# A nanobody interface with a MafI family immunity protein

The N-terminal methionine of the target, a MafI family immunity protein, stands out as a loop residue in an otherwise helical binding site. It offers the nanobody examined here both a hydrophobic side chain and a backbone available for hydrogen bonding.

Target sequence: MERYVYLRSLITALLEDSPLTREEVIEDVRHLMSVGEEELAFYTMCSWLYEDALSITSSYYKRLVFAADELGTPESIRKLDELIEG

Starting nanobody: DVQLVESGGGLVQAGGSLRLSCAASGFNISKYIMYWGRQAPGKGREWVSFIVIEADIIAYASSVKGRFTISRDNAKNTLYLQMNNLKPEDTALYYCAKLKSQRNGGGRDSWGQGTQVTVSS

Computed backbone of the complex, before any changes:
Amino acid sequence: MERYVYLRSLITALLEDSPLTREEVIEDVRHLMSVGEEELAFYTMCSWLYEDALSITSSYYKRLVFAADELGTPESIRKLDELIEG
Amino acid sequence: DVQLVESGGGLVQAGGSLRLSCAASGFNISKYIMYWGRQAPGKGREWVSFIVIEADIIAYASSVKGRFTISRDNAKNTLYLQMNNLKPEDTALYYCAKLKSQRNGGGRDSWGQGTQVTVSS
């Protein structure tokens, strides 16, 4: 499996399980992946989780940490641990 | 030695179901990214589903989402693919695979021999 296919599919899975509700954001993230901007897509998704202060589970946060590491973009998940419910 | 042995393929009518198994040996599937791929006659390989067992991440190709379910039994070191509502276009040789390291560069995915799935209309 090619790396870009893997990364795109990883981000798609996280997007589909995310608490994001803004359809324009969801479409922007999918578009960025379709043009080969997987890092920017992930950053965009994470930025809106923070901006809208959307609650996430600790399990979902750990998946974001894994994806950030796979992308080499730890800055994308900065402060997202603040969103963990409980 | 790394070995991946698929089973559970066969001939099934459209709308039917099959469950594929992949017995792994020589490594612990829980430490790796595992996936199912397939190759239809005269076509290239395509990925079907992957699982990152340690991170509990599962992904599906859009063509199979909602119909196929990937799972595993870590104690048996076995990966599964439940295939429901099968269509003639699902006809392919199905492979279990261990994804190559994404950080170390180099190397190749490890593939099993595959198991044939044939869906009649």

All structures and binding outcomes described here are computed predictions, and none has been measured experimentally. Residues are numbered sequentially along each chain, not by an antibody scheme.

In the starting model, binder Y35, W47, L99 and D109 surround target M1, while binder I33, F50, L99 and Q102 meet target Y6. CDR2 covers target F66, and binder K65 and R103 form salt bridges. Each round alters the best design so far, initially the starting nanobody.

## Contacts with target F66, Y6 and the N-terminus

Round 1 makes the CDR2 substitution V52->M, and predicted binding is far weaker. Binder V52 rests against the ring of target F66, whereas the methionine variant cannot be placed reliably on the target. Both side chains are hydrophobic, so the difficulty probably lies in methionine's length and flexibility.

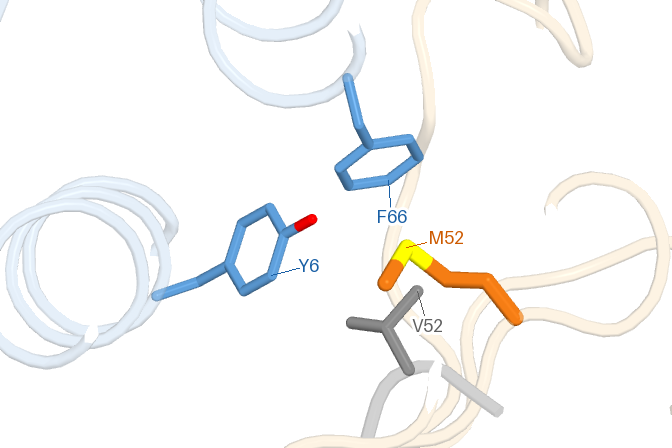
V52->M, with the old side chain in gray, the new one in orange, and target Y6 and F66 in blue. Each close-up shows one of several predicted models, with close polar atoms joined by dashes; the text goes by what most predictions agree on, which may be fewer bonds.

Round 2, V52->S/R103->L, is strongly disfavored by the calculation. Serine offers target F66 less nonpolar surface, and leucine cannot reproduce the salt bridges from CDR3 residue R103 to target D69 and E70. The modelled complex becomes uncertain, and either substitution could be responsible.

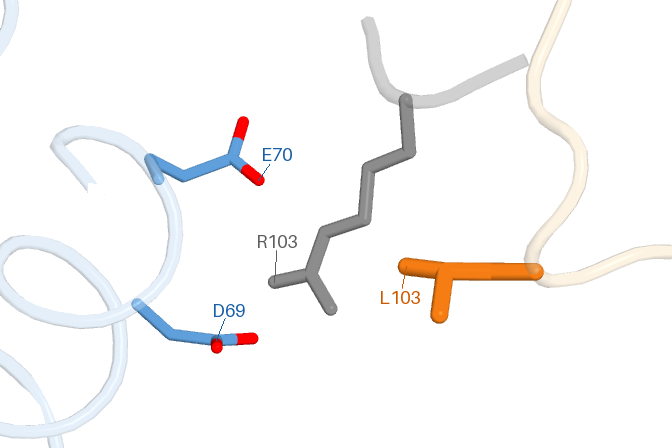
R103->L beside target D69 and E70, with the variant laid onto the earlier design's pose.

In round 3, Y35->I in CDR1 is predicted to be highly deleterious. The tyrosine lies against target M1 and hydrogen bonds to its backbone. Isoleucine has neither the reach nor the hydroxyl, which may be why no dependable binding geometry emerges.

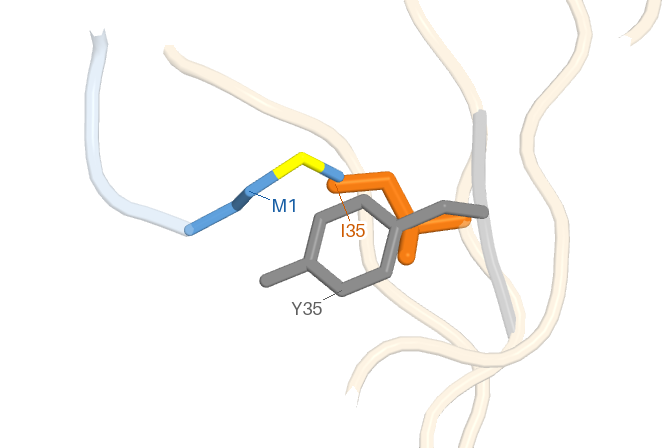
Y35->I and target M1, with the variant superimposed on the earlier pose.

Round 4 combines I53->P/Q102->K and gives much weaker predicted binding. Binder I53, in CDR2, has no persistent target contact, although proline could distort its loop. Binder Q102, in CDR3, hydrogen bonds to target R3 and leans on Y6. The variant's placement is unresolved, and this round cannot separate the two substitutions.

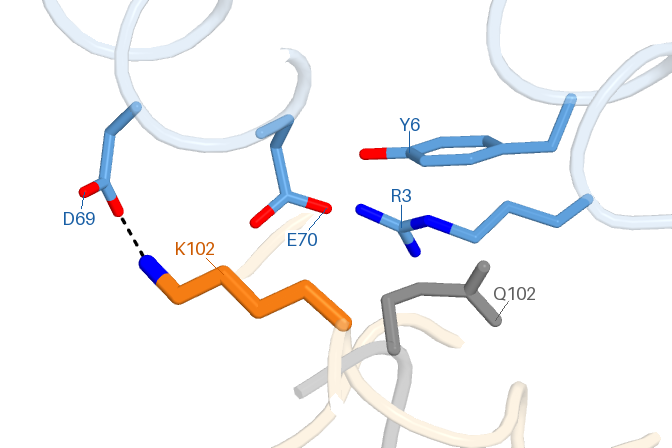
Q102->K among target R3, Y6, D69 and E70.

The calculation disfavors A55->G in round 5, though less severely. This CDR2 alanine touches target F66, and with glycine the bound arrangement is in doubt. Removing the methyl group plausibly costs nonpolar contact and loosens the loop.

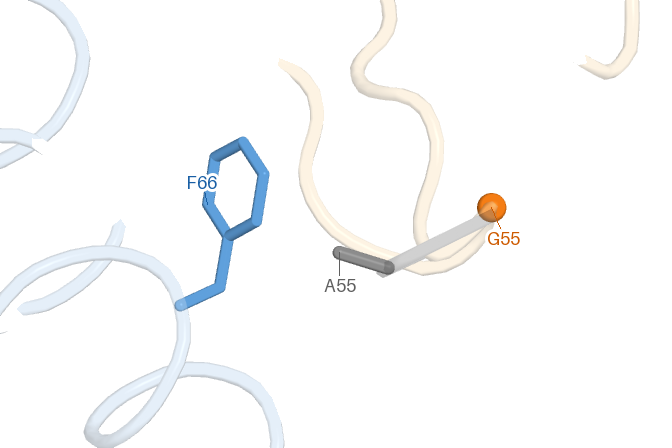
A55->G next to target F66, with the variant overlaid on the earlier pose.

With D109->L in round 6, predicted binding is far weaker. The CDR3 aspartate hydrogen bonds to the backbone of target M1, which a leucine side chain cannot do, and the variant has no well-defined position on the target.

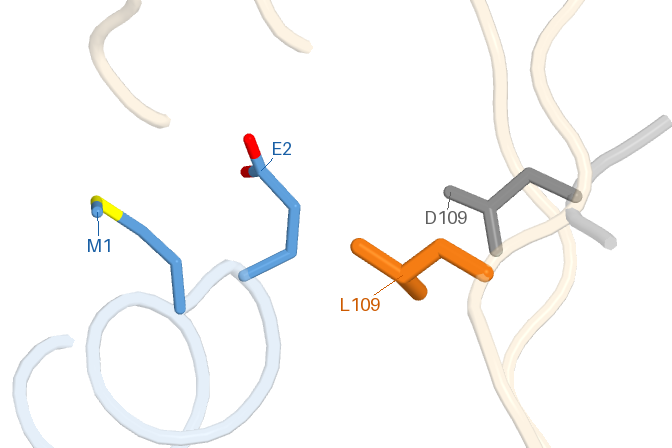
D109->L with target M1 and E2.

Round 7 tries D109->F, which is also strongly disfavored. The aromatic ring cannot replace the hydrogen bond to target M1, and the complex is again uncertain. Two hydrophobic residues of different size fare alike, suggesting that this position depends on polarity or negative charge.

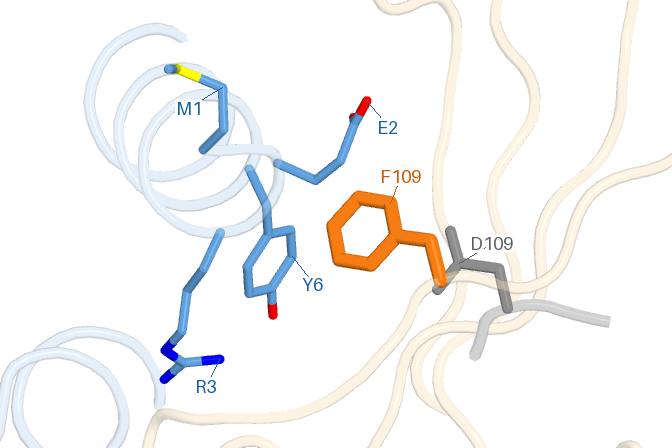
D109->F with target M1, E2, R3 and Y6.

I57->D, in round 8, is predicted to be very deleterious. The CDR2 isoleucine sits among target L10, R63 and F66. Aspartate might in principle pair with the arginine, but no reliable complex is obtained, probably because burying a charge beside leucine and phenylalanine is costly.

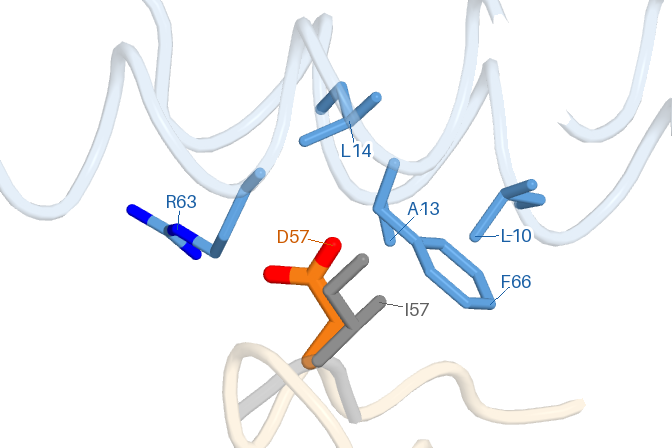
I57->D near target L10, A13, L14, R63 and F66, with the variant laid onto the earlier pose.

Round 9 introduces Q102->K/R108->Q in CDR3, and the pair is predicted to be roughly neutral. Binder residue 102 exchanges its contacts with target R3 and Y6 for a salt bridge to E70, apparently an even trade. Binder residue 108 makes no lasting contact in either form. The result points to the proline as the likelier problem in round 4, although Q102->K is never tested alone. Neither substitution is retained.

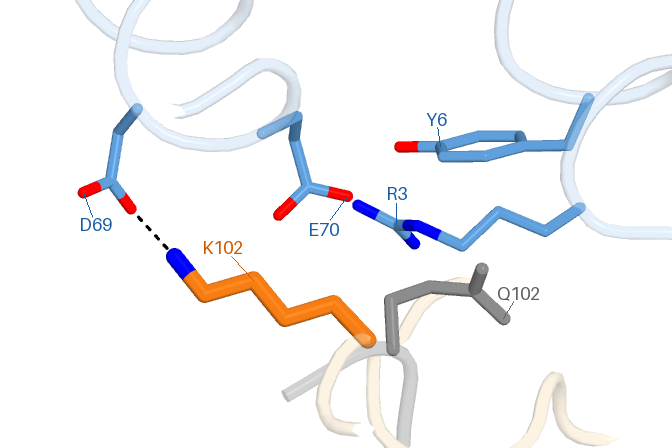
Q102->K with target R3, Y6, D69 and E70.

Predicted binding is much weaker for V52->W in round 10. The valine's contact with target F66 gives way to a poorly determined complex. Together with the methionine result, this suggests a space that suits a compact side chain and has little room for more.

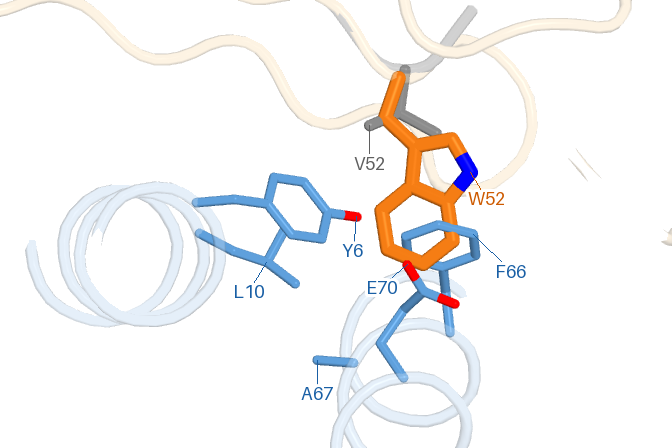
V52->W amid target Y6, L10, F66, A67 and E70, with the variant superimposed on the earlier pose.

Round 11 places I33->W in CDR1, and the calculation strongly disfavors it. Isoleucine lies against target Y6, whereas the tryptophan variant cannot be positioned with confidence. An indole can stack with tyrosine, but here its bulk probably crowds a ring already flanked by binder residues.

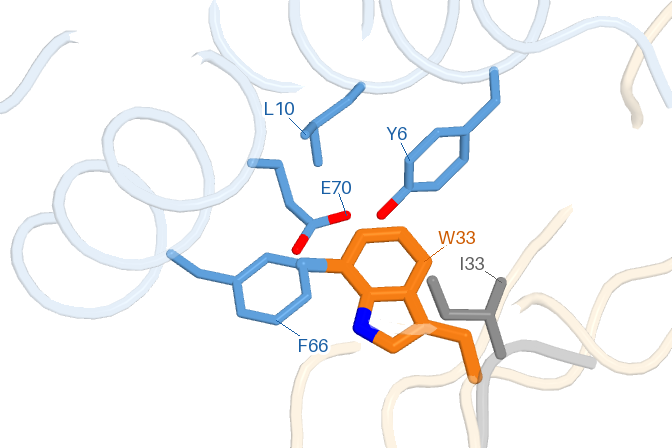
I33->W with target Y6, L10, F66 and E70.

## CDR2 along the target helices

Round 12 makes F50->I/A55->V, both in CDR2, and predicted binding is far stronger. Binder F50 contacts target Y6, S9 and L10, while the smaller I50 keeps Y6 and engages M1. Binder V55 preserves alanine's contact with target F66 and adds a backbone hydrogen bond to R63. Less bulk at one position and more at the other may seat CDR2 better, but neither substitution can be credited alone. This variant becomes the best design so far.

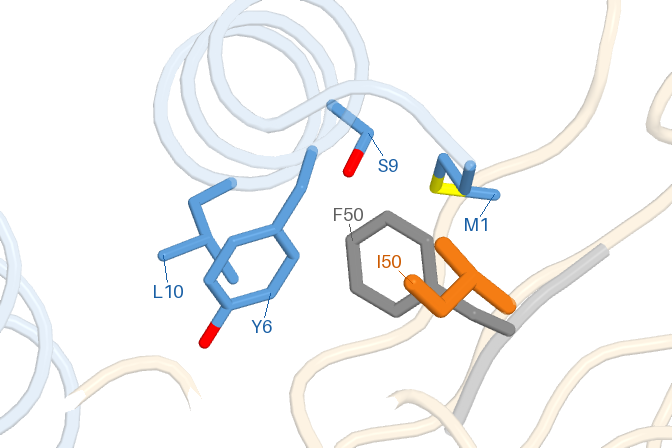
F50->I with target M1, Y6, S9 and L10.

Against that design, I58->S/R103->E in round 13 is predicted to be deleterious and is not kept. Binder residue 58, in CDR2, only grazes target A13 in either form, and in this background neither R103 nor E103 holds a steady contact. Elsewhere, binder I57 loses target F66, binder Q102 shifts its packing from target Y6 to R3, and binder D56 gains a backbone hydrogen bond to target R63. The substituted residues' own contacts do not explain the outcome, though glutamate may be repelled by target D69 and E70.

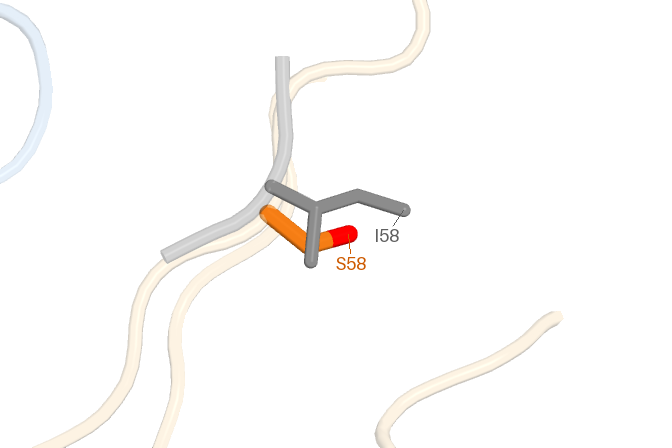
I58->S, with no target residue close enough to be drawn.

Round 14, D56->I/L99->I, is heavily disfavored by the calculation. Binder D56 in CDR2 merely brushes target R63, whereas L99 in CDR3 contacts both target M1 and Y6. The variant's binding mode is unclear. Branching closer to the backbone at position 99 could spoil the fit, but losing a negative charge near target R63 could also matter.

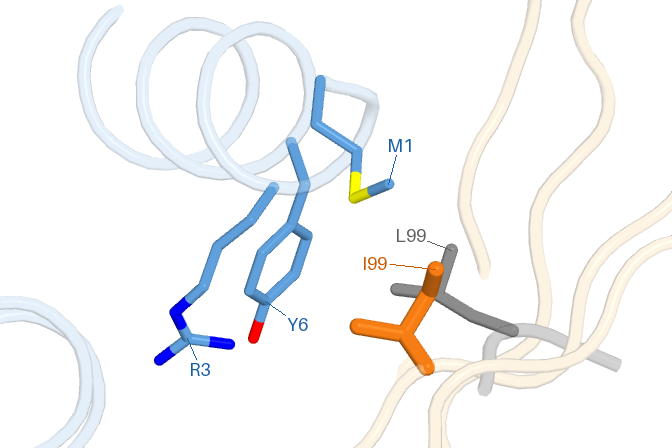
L99->I with target M1, R3 and Y6.

## CDR1 and the surroundings of target M1

The CDR1 substitution Y32->D, in round 15, is favored by the calculation. Neither tyrosine nor aspartate makes sustained contact with the target. Nearby, however, binder Y35 regains the hydrogen bond to the target M1 backbone seen in the starting model. The effect is presumably indirect, perhaps through loop conformation or charge. D32 joins I50 and V55 in the best design so far.

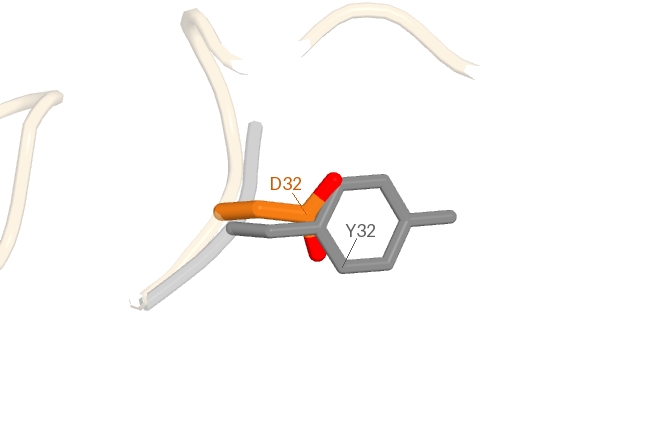
Y32->D, with no target residue near enough to appear.

Round 16 tests I50->F/L99->V, and predicted binding is far weaker. Binder I50 and L99 each contact target M1 and Y6. The restored phenylalanine touches target M1, S9 and L10 but misses Y6, and the shorter V99 keeps no regular contact. Reduced packing around target Y6 is a plausible cause, although the two contributions are not separated. Both substitutions are discarded.

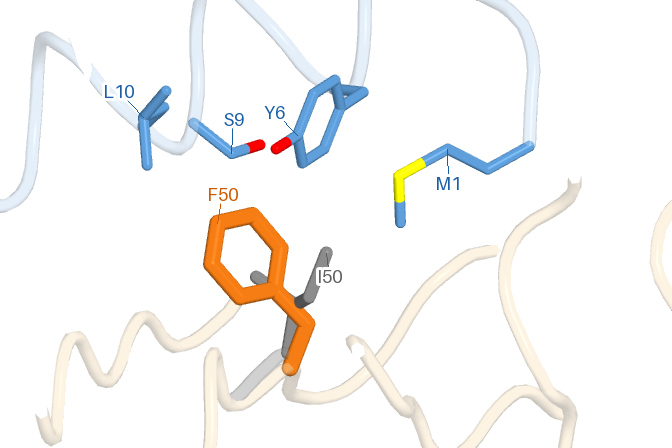
I50->F with target M1, Y6, S9 and L10.

## The interface as a whole

The best design overall is that of round 15, carrying Y32->D/F50->I/A55->V. Its predicted binding is far stronger than that of the starting nanobody, and its interface is modelled with confidence.

Final sequence: DVQLVESGGGLVQAGGSLRLSCAASGFNISKDIMYWGRQAPGKGREWVSIIVIEVDIIAYASSVKGRFTISRDNAKNTLYLQMNNLKPEDTALYYCAKLKSQRNGGGRDSWGQGTQVTVSS

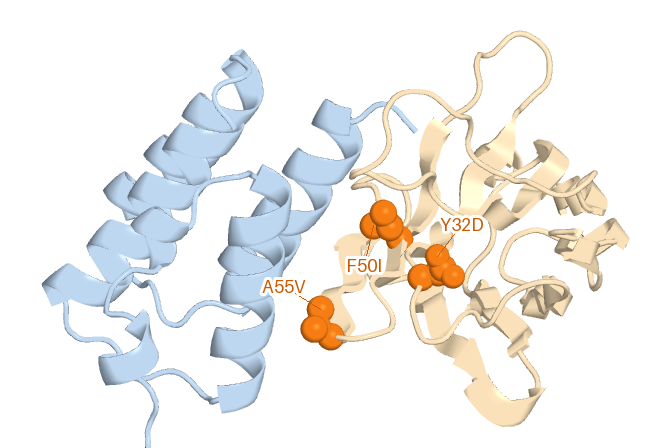
The final complex, with the target in pale blue, the binder in pale orange, and side chains that differ from the start as orange spheres.

The predictions favor a binder that encloses target M1 and Y6 with closely fitted side chains: aliphatic I33, I50 and L99, alongside aromatic Y35 and the framework residue W47, which is never varied. They also favor hydrogen-bonding groups at binder positions 35 and 109 to hold the backbone of target M1. Over target F66, the preferred surface is compact, branched and nonpolar, as supplied by binder V52, V55 and I57, although support for V55 and I50 comes from the pair together.

Around this core, binder K65 and R103 form salt bridges with target E16 and D69, respectively, and binder Q102 hydrogen bonds to target R3. Lysine appears tolerable at binder position 102, at least alongside Q108, and aspartate is preferred to tyrosine at 32 despite making no steady contact. The calculations argue against long or bulky residues at binder position 52, tryptophan at 33, glycine at 55, a negative charge at 57, and purely hydrophobic side chains at 35 or 109.